# Editing a minibinder against a PA2169 family four-helix bundle

The target was a PA2169 family four-helix-bundle protein from Arenimonas, possibly a single domain of it: MTRPSATLNELVEALNDGIAFFGLAAERSTSAAHIELFQRVRHLKETIAADLRAEVARNGDEPAGHGSWLGSFRQSYADLRARLASDSEASFIAALEEQEDRIVAAFRDATAQDQPQRVRELAASYLPEVEQMHDSLRALQRTTGR

The starting design was a 76-residue minibinder: MSEEERRRRAVSELRSDLRELEAEAAGAGASEEAREILREMERKIDALESGEEDVDSVYDSFRVDLPHLFDEIYSN

The two are predicted to dock like this:
Amino acid sequence: MTRPSATLNELVEALNDGIAFFGLAAERSTSAAHIELFQRVRHLKETIAADLRAEVARNGDEPAGHGSWLGSFRQSYADLRARLASDSEASFIAALEEQEDRIVAAFRDATAQDQPQRVRELAASYLPEVEQMHDSLRALQRTTGR
Amino acid sequence: MSEEERRRRAVSELRSDLRELEAEAAGAGASEEAREILREMERKIDALESGEEDVDSVYDSFRVDLPHLFDEIYSN
């Protein structure tokens, strides 16, 4: 697998975890506004992940999420279940914000000067939206952490 | 790899995964809710094979379905 594809697949894997987290968050929330936010974030991640998978496939490489998806999900689910056991909405939203921190950091790292040009361009094109998702979750965390 | 080959590989892999999940659910004494989720997952694989759904859409749908299935299998 080429170095650009390896980096893109790491981003896809981080987005996949978020898709699961925000999907479950939307299911558990009773706030229409929170449900809408979580669904919007989930759908954006699906769109970004699809674009990155298409680039990996265009490179002639195997996109992430095939072959090992169930094993990766089992690990992510164990982490998610442990956080959900707290029953605190603030704790659950903190877990979502932690996920967004990791995604933002991963996209920022992918824009670094030592990355291949195509990787830098793709990461940079999505970084404003990734940062906006993070800002939205931080705002939500602040209002629920009162 | 062609889009048709990608689809065929995904169908094969997802069906194998579904059988594993079905065995896991059966071993845990799964509820009717868990069985219904598994049937819905199979319908999505069938839709993928027929061309009604694409590979990424089905994998993304499963990422949402799996937490619900596991909650039903391992209810607290």
């Amino acid at each position: 697998m080429t170095r650009p594809s390896a980096t893109l697949n790491e981003l896809v894997e981080a987005l996949n975890d978020g898709i699961a987290f925000f999907g479950l968050a939307a299911e558990r929330s009773t706030s229409a506004a929170h449900i809408e936010l979580f669904q919007r974030v989930r759908h954006l991640k699906e769109t970004i992940a699809a674009d990155l998978r298409a680039e990996v496939a265009r490179n002639g490489d195997e996109p992430a999420g095939h072959g090992s998806w169930l094993g990766s999900f089992r690990q992510s689910y164990a982490d998610l279940r442990a956080r959900l056991a707290s029953d605190s909405e603030a704790s659950f939203i903190a877990a979502l914000e932690e996920q967004e921190d990791r995604i933002v950091a991963a996209f920022r790292d992918a824009t670094a000067q030592d990355q291949p040009q195509r990787v830098r361009e793709l990461a940079a094109s999505y970084l404003p939206e990734v940062e906006q998702m993070h800002d939205s979750l931080r705002a939500l965390q602040r209002t629920t952490g009162r | 790899m062609s889009e048709e080959e990608r689809r065929r590989r995904a169908v094969s892999e997802l069906r194998s995964d579904l059988r594993e999940l079905e065995a896991e659910a059966a071993g845990a004494g799964a509820s009717e809710e868990a069985r219904e989720i598994l049937r819905e997952m199979e319908r999505k694989i069938d839709a993928l094979e027929s061309g009604e759904e694409d590979v990424d859409s089905v994998y993304d749908s499963f990422r949402v379905d799996l937490p619900h299935l596991f909650d039903e299998i391992y209810s607290n």

The site spanned the target's helical residues N16 to R28, R42 to R53 and W69 to R81, along with the loop leading into W69. The binder's helix 3 made most of the contacts, laying L66, P67 and F70 against a nonpolar surface around the target's W69, L70 and F73. Its helix 1 ran alongside, with E20 and E24 paired to the target's R74.

Every structure and binding outcome here was computed, and none was measured. Each variant was made from, and compared with, the best design up to that point, called the baseline.

## The W69 patch and the R74 flank

R63I replaced an arginine in binder helix 3 that lay against the target's N16, close to the like charge of target R53. Introduced into this binder, it was a predicted improvement for binding. The isoleucine kept N16 and also reached the target's I19, A20 and W69, although binder L14 and D17 lost their hold on W69. Filling a largely nonpolar patch while removing a repulsion probably explained the gain. R63I entered the baseline.

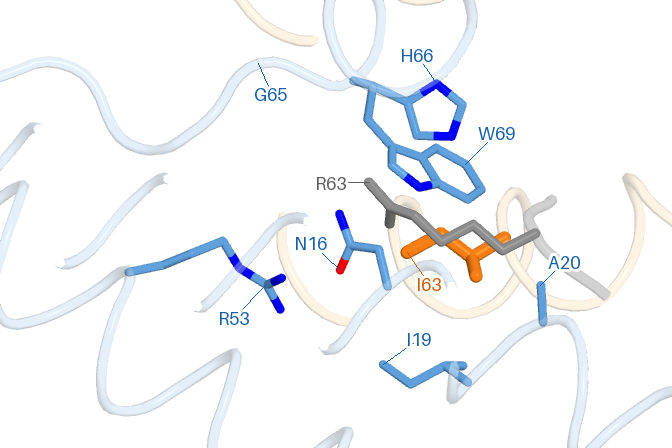
R63I beside target N16, I19, A20, R53 and W69, with the old side chain gray, the new one orange and target residues blue. Dashes in these pictures mark polar contacts in a single prediction; the text counts only contacts that most of the models share.

E24F changed a helix 1 glutamate that formed a salt bridge with the target's R74. For this variant, we expected weaker binding than the baseline's. The phenylalanine only grazed R74, so a charge pair had apparently been traded for very little packing.

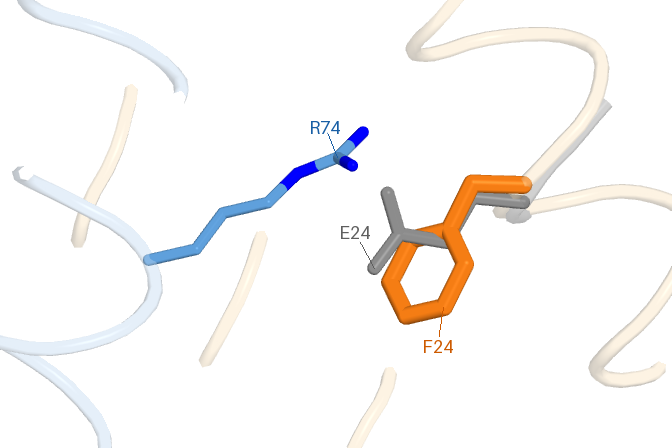
E24F beside target R74.

I63R+L66A restored the arginine at the target's N16, I19, A20 and W69 patch, and shortened a leucine that touched target W69, L70 and F73. The predicted call was worse. The arginine hydrogen-bonded to the backbone of target G65, but lost I19 and W69 and again sat near R53, while the alanine no longer reached L70. Both edits plausibly thinned the nonpolar contact.

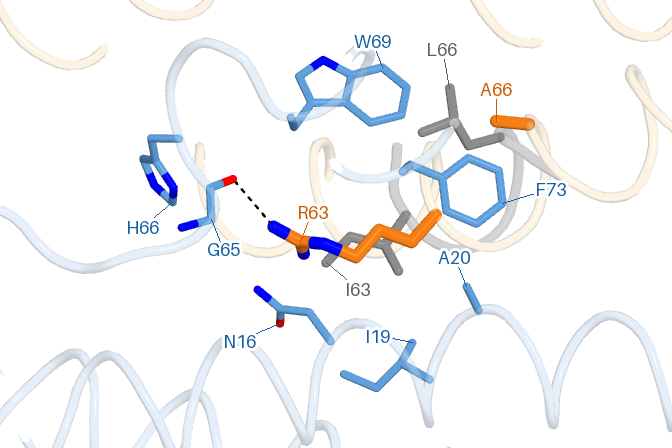
I63R+L66A with target N16, I19, A20, G65, W69 and F73.

E20L+I63L put leucines in place of the binder's other partner for target R74 and the isoleucine beside target W69. Together they were a large predicted setback. The binder could not be placed reliably, leaving no contacts to interpret. The lost charge pair, the altered side-chain shape or both could have been responsible.

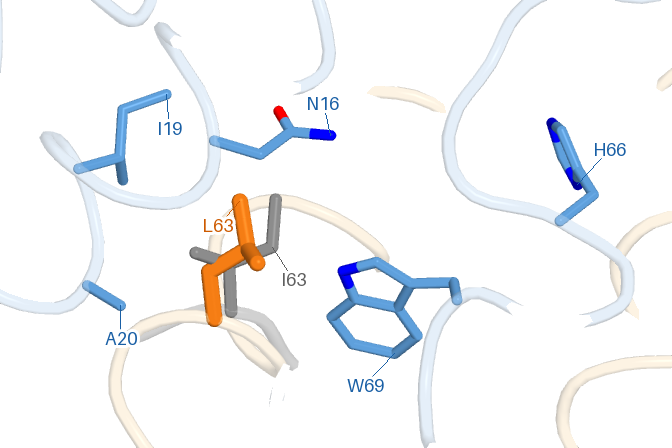
I63L with target N16, I19, A20, H66 and W69.

F62H+I63M changed neighbors in helix 3: F62 rested on the target's H66, and I63 occupied the patch next to target W69. We expected this variant to bind far more weakly than the baseline, and its position on the target was uncertain. Histidine is more polar than phenylalanine and methionine more flexible than isoleucine, so either might have loosened the fit.

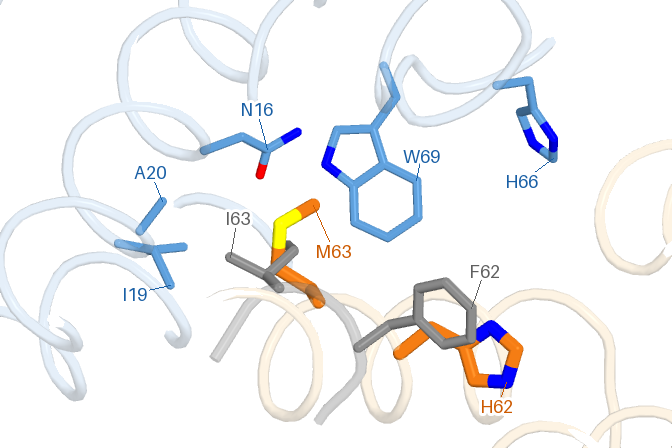
F62H+I63M with target N16, I19, A20, H66 and W69.

I63L+F70V combined leucine at the W69 patch with a smaller replacement for binder F70, which lay against the target's F73, R74 and Y77. The computed call was far worse, with no dependable binding geometry. Valine could hardly cover the same surface as the ring, though its effect could not be separated from the leucine's.

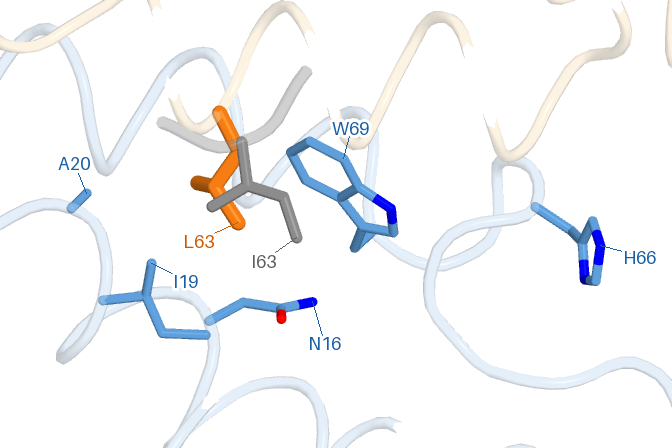
I63L among target N16, I19, A20, H66 and W69.

F62V+I63L paired the same leucine with a valine in place of the ring on target H66. In this binder, the pair was a large setback for predicted binding. The valine made no lasting target contact, and the leucine kept target N16, I19 and W69 but missed A20. The three I63L variants all fared badly, suggesting that isoleucine's branching near the backbone suited this patch, but each carried a second edit. The baseline still held R63I alone.

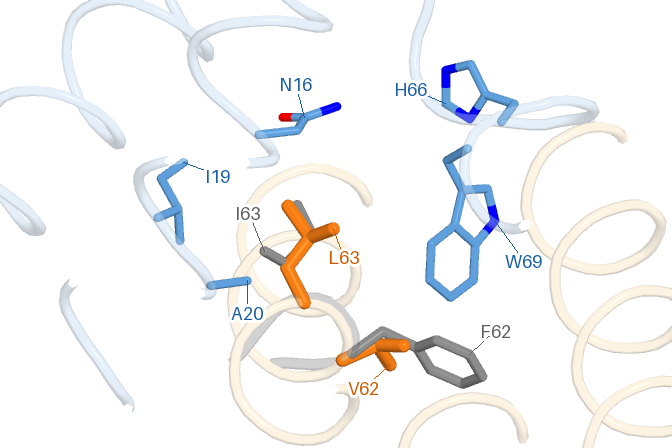
F62V+I63L with target N16, I19, A20, H66 and W69.

## Helix 3 and the helix bearing target E27

V64Y+S75G enlarged a valine that touched the target's R42 and removed a serine side chain that just brushed target R81. For this variant, we expected stronger binding than the baseline's. The tyrosine kept R42, extended over target G23 and E27, and hydrogen-bonded to E27, while the glycine had no persistent contact. A target glycine leaves room for a ring, which made the tyrosine the likelier contributor, although it was never tested alone. Both edits were carried forward.

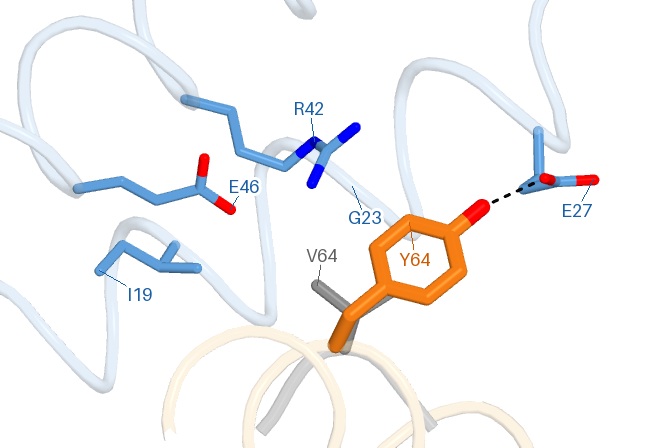
V64Y with target I19, G23, E27, R42 and E46.

E20Q+I63A neutralized a binder glutamate paired with target R74 and trimmed the isoleucine over target N16, I19, A20 and W69. The predicted call was far worse, and no trustworthy complex emerged. Glutamine keeps glutamate's size without its charge, and alanine would leave much of the patch uncovered, so both losses may have mattered.

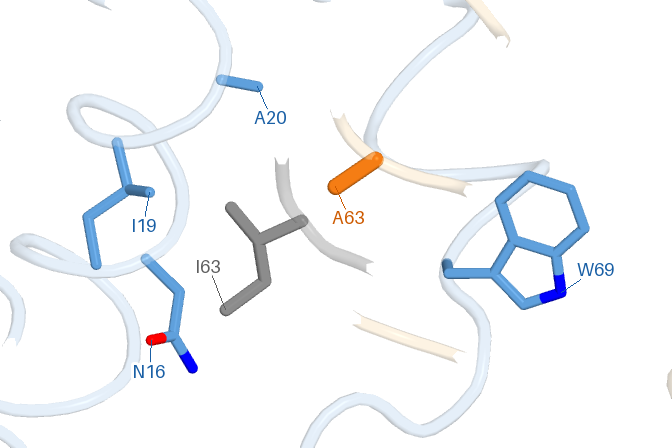
I63A with target N16, I19, A20 and W69.

Y64S+P67A removed the new ring from target G23, E27 and R42, along with a proline that touched target A20, L24 and F73. Introduced together, they were a setback for modelled binding. The serine was left skimming R42, and the alanine held A20 and L24 but lost F73. Reduced coverage was the likely cause, though the share of each edit was unknown.

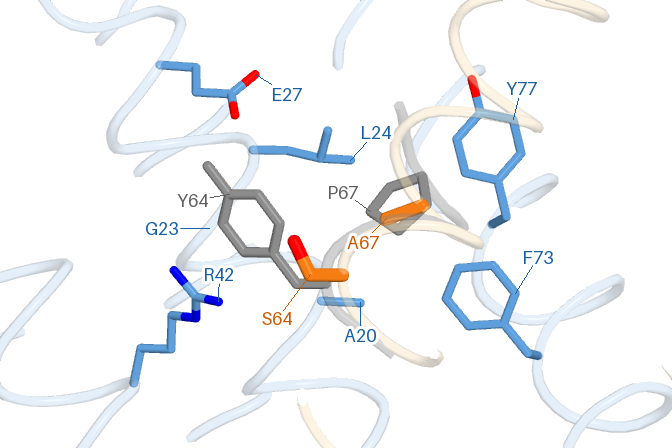
Y64S+P67A with target A20, G23, L24, E27, R42 and F73.

## The hydrophobic center and its charged rim

M1F+D56M altered the binder's first residue, whose backbone hydrogen-bonded to target A57, and a helix 3 aspartate that touched target A50 and paired with target R53. We expected much weaker binding than the baseline's, and the docking was unreliable. A backbone bond need not depend on the side chain, so the lost salt bridge was the more obvious suspect, without the phenylalanine being cleared.

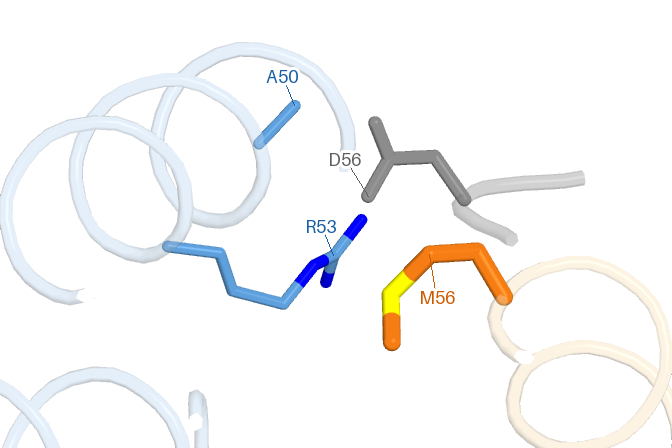
D56M with target A50 and R53.

L66V shortened the binder leucine seated against the target's W69, L70 and F73. The computed call was worse. Valine still touched the same residues, so the contacts alone did not explain the drop, although binder F70 lost its backbone hydrogen bond to target Y77. Valine is shorter and less comfortable in a helix, and may have filled the space less snugly.

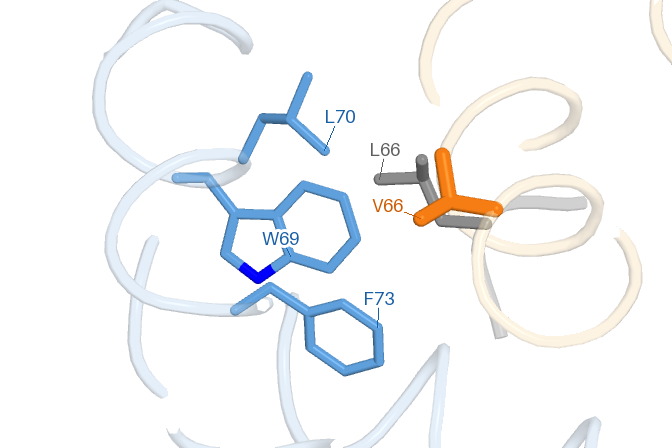
L66V against target W69, L70 and F73.

E24P put proline in place of a helix 1 glutamate paired with target R74. In this binder, it was a large predicted setback, with no convincing placement on the target. Like phenylalanine earlier, proline gave up the salt bridge. It also lacks a backbone amide hydrogen and may have distorted the helix, which would account for the heavier penalty.

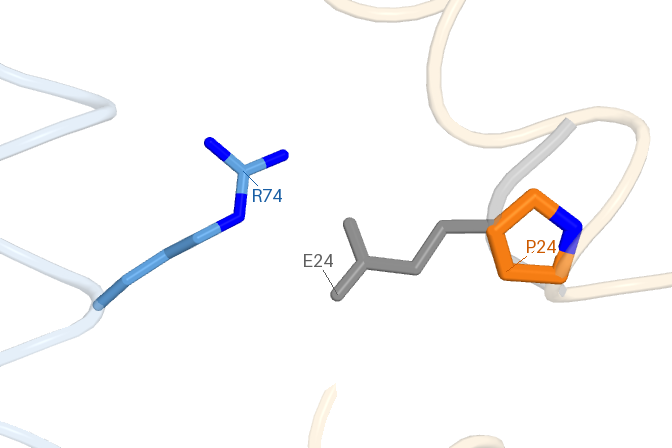
E24P laid onto the earlier design's pose, beside target R74.

Y74R changed a tyrosine near the end of binder helix 3 that made a backbone hydrogen bond to target R81. For this variant, we expected far weaker binding than the baseline's, and the model did not settle on an interface. Losing the ring and adding positive charge near the target's R74 and R81 were both plausible causes.

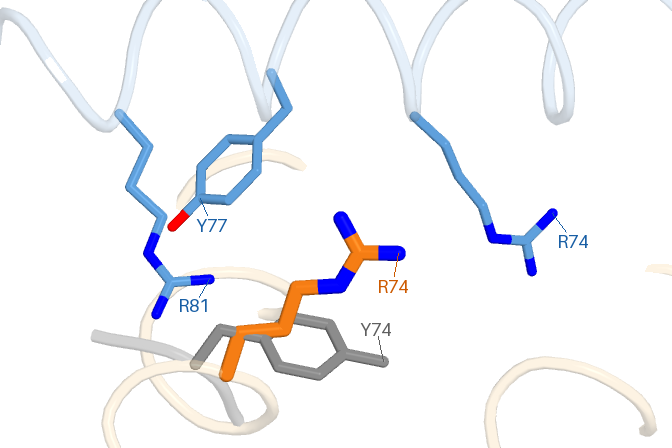
Y74R laid onto the earlier design's pose, with target R74, Y77 and R81.

## The target loop and the R53 flank

E13A+E33R replaced two binder glutamates. E13, in helix 1, touched the target's G65 and H66, hydrogen-bonded to the H66 backbone and sat near the like charge of target E62; E33, in helix 2, had no regular target contact. The predicted call was better. The alanine still touched H66, binder M1 gained a contact with target D61, and the new arginine stayed out of the interface. Relieving repulsion at this acidic loop may have outweighed the lost hydrogen bond, but an indirect effect of E33R was also possible. Both edits joined the baseline.

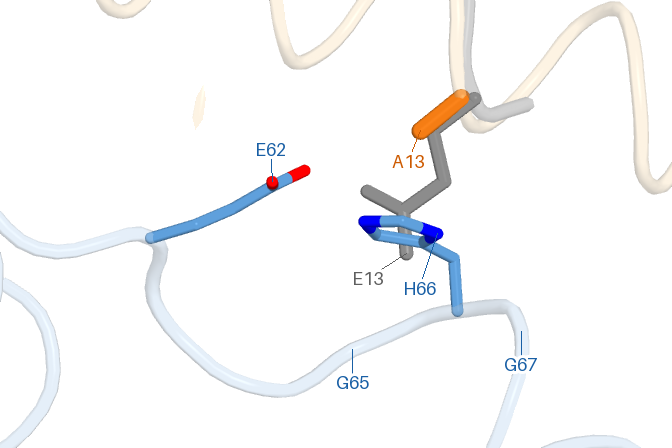
E13A with target E62, G65, H66 and G67.

I63R+L66A was then tried on this newer baseline, again replacing the side chains that covered target N16, I19, A20, W69, L70 and F73. This time the pair was a large setback for predicted binding. The arginine touched N16 and bonded to the target's G65 backbone, but gave up I19, A20 and W69 and lay near R53. The alanine again lost L70. As before, a polar bond seemed poor compensation for lost packing.

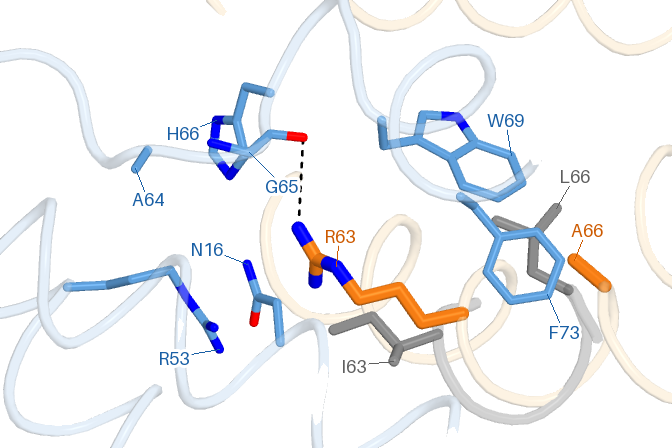
I63R+L66A with target N16, R53, G65, W69 and F73.

D56Y put an aromatic ring where the binder's aspartate touched target A50 and paired with target R53. We expected it to bind much more weakly than the baseline, and no reliable arrangement was found. Because this edit stood alone, it showed that position 56 mattered to the prediction. The missing charge, the added bulk or both would fit this result and the earlier one involving methionine.

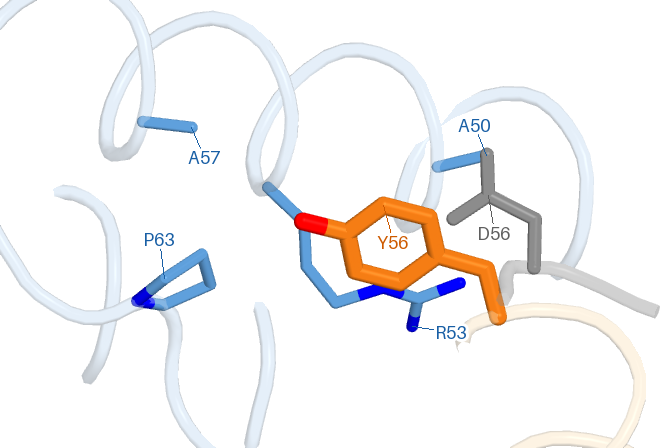
D56Y with target A50, R53, A57 and P63.

D17S+D56Y repeated that removal of the R53 salt bridge and also shortened binder D17, which touched target H66 and L70 and hydrogen-bonded to the target's G67 backbone. The computed call was far worse, again with the binder's position unresolved. D56Y had done as much by itself, so this said little about the serine.

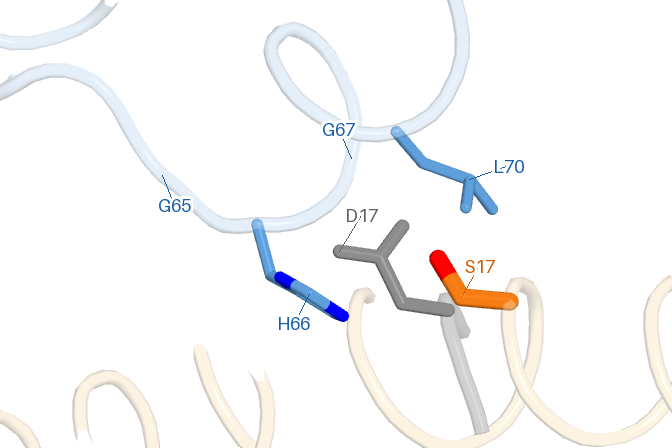
D17S with target G65, H66, G67 and L70.

D60S+I63R removed a binder aspartate that paired with target R53 while lying against the like-charged target E46, and returned arginine to the W69 patch. Introduced into this binder, the pair was a large predicted setback. The serine hydrogen-bonded to E46 but lost the salt bridge, and the arginine again left I19, A20 and W69 while reaching the G65 backbone. Removing an acid beside R53 while adding a positive charge there probably compounded the loss of packing.

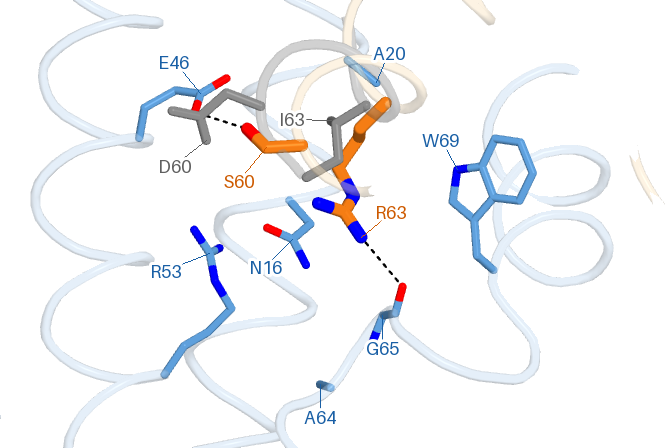
D60S+I63R with target N16, A20, E46, R53, G65 and W69.

## What this target wants from a binder

The best design carried E13A+E33R+R63I+V64Y+S75G. It was predicted to bind far better than the start, with a confidently modelled interface: MSEEERRRRAVSALRSDLRELEAEAAGAGASERAREILREMERKIDALESGEEDVDSVYDSFIYDLPHLFDEIYGN

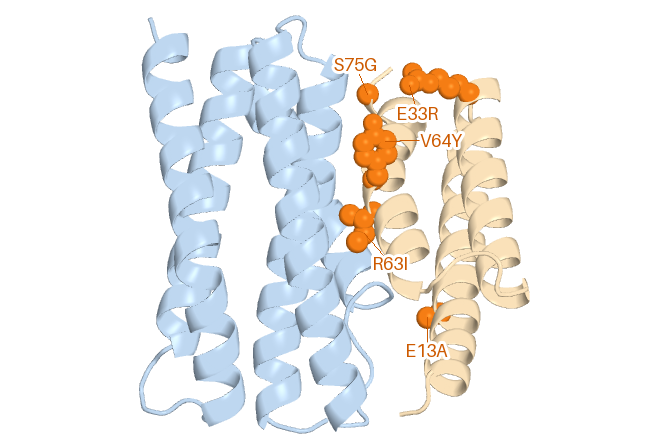
The final complex, with the target pale blue, the binder pale orange and the side chains that differ from the start as orange spheres.

The predictions favored a well-filled nonpolar center on binder helix 3. Isoleucine at 63, covering target N16, I19, A20 and W69, was the only gain traced to a single edit. Leucine at 66 did better than valine against target W69, L70 and F73. Tyrosine at 64, reaching over target G23 to E27, and the retained F62, P67 and F70 also appeared favorable, though that evidence came from paired edits.

Around the center, the predictions favored acids facing the target's arginines: binder E24 and probably E20 for R74, and binder D56 and probably D60 for R53. Near the target's acidic loop, a small neutral residue at binder position 13 seemed preferable to glutamate. The changes to avoid were shrinking the central side chains, replacing those arginine-facing acids with uncharged residues, putting proline at binder position 24, and placing arginine at binder position 63 or 74, where the target already presented positive charge.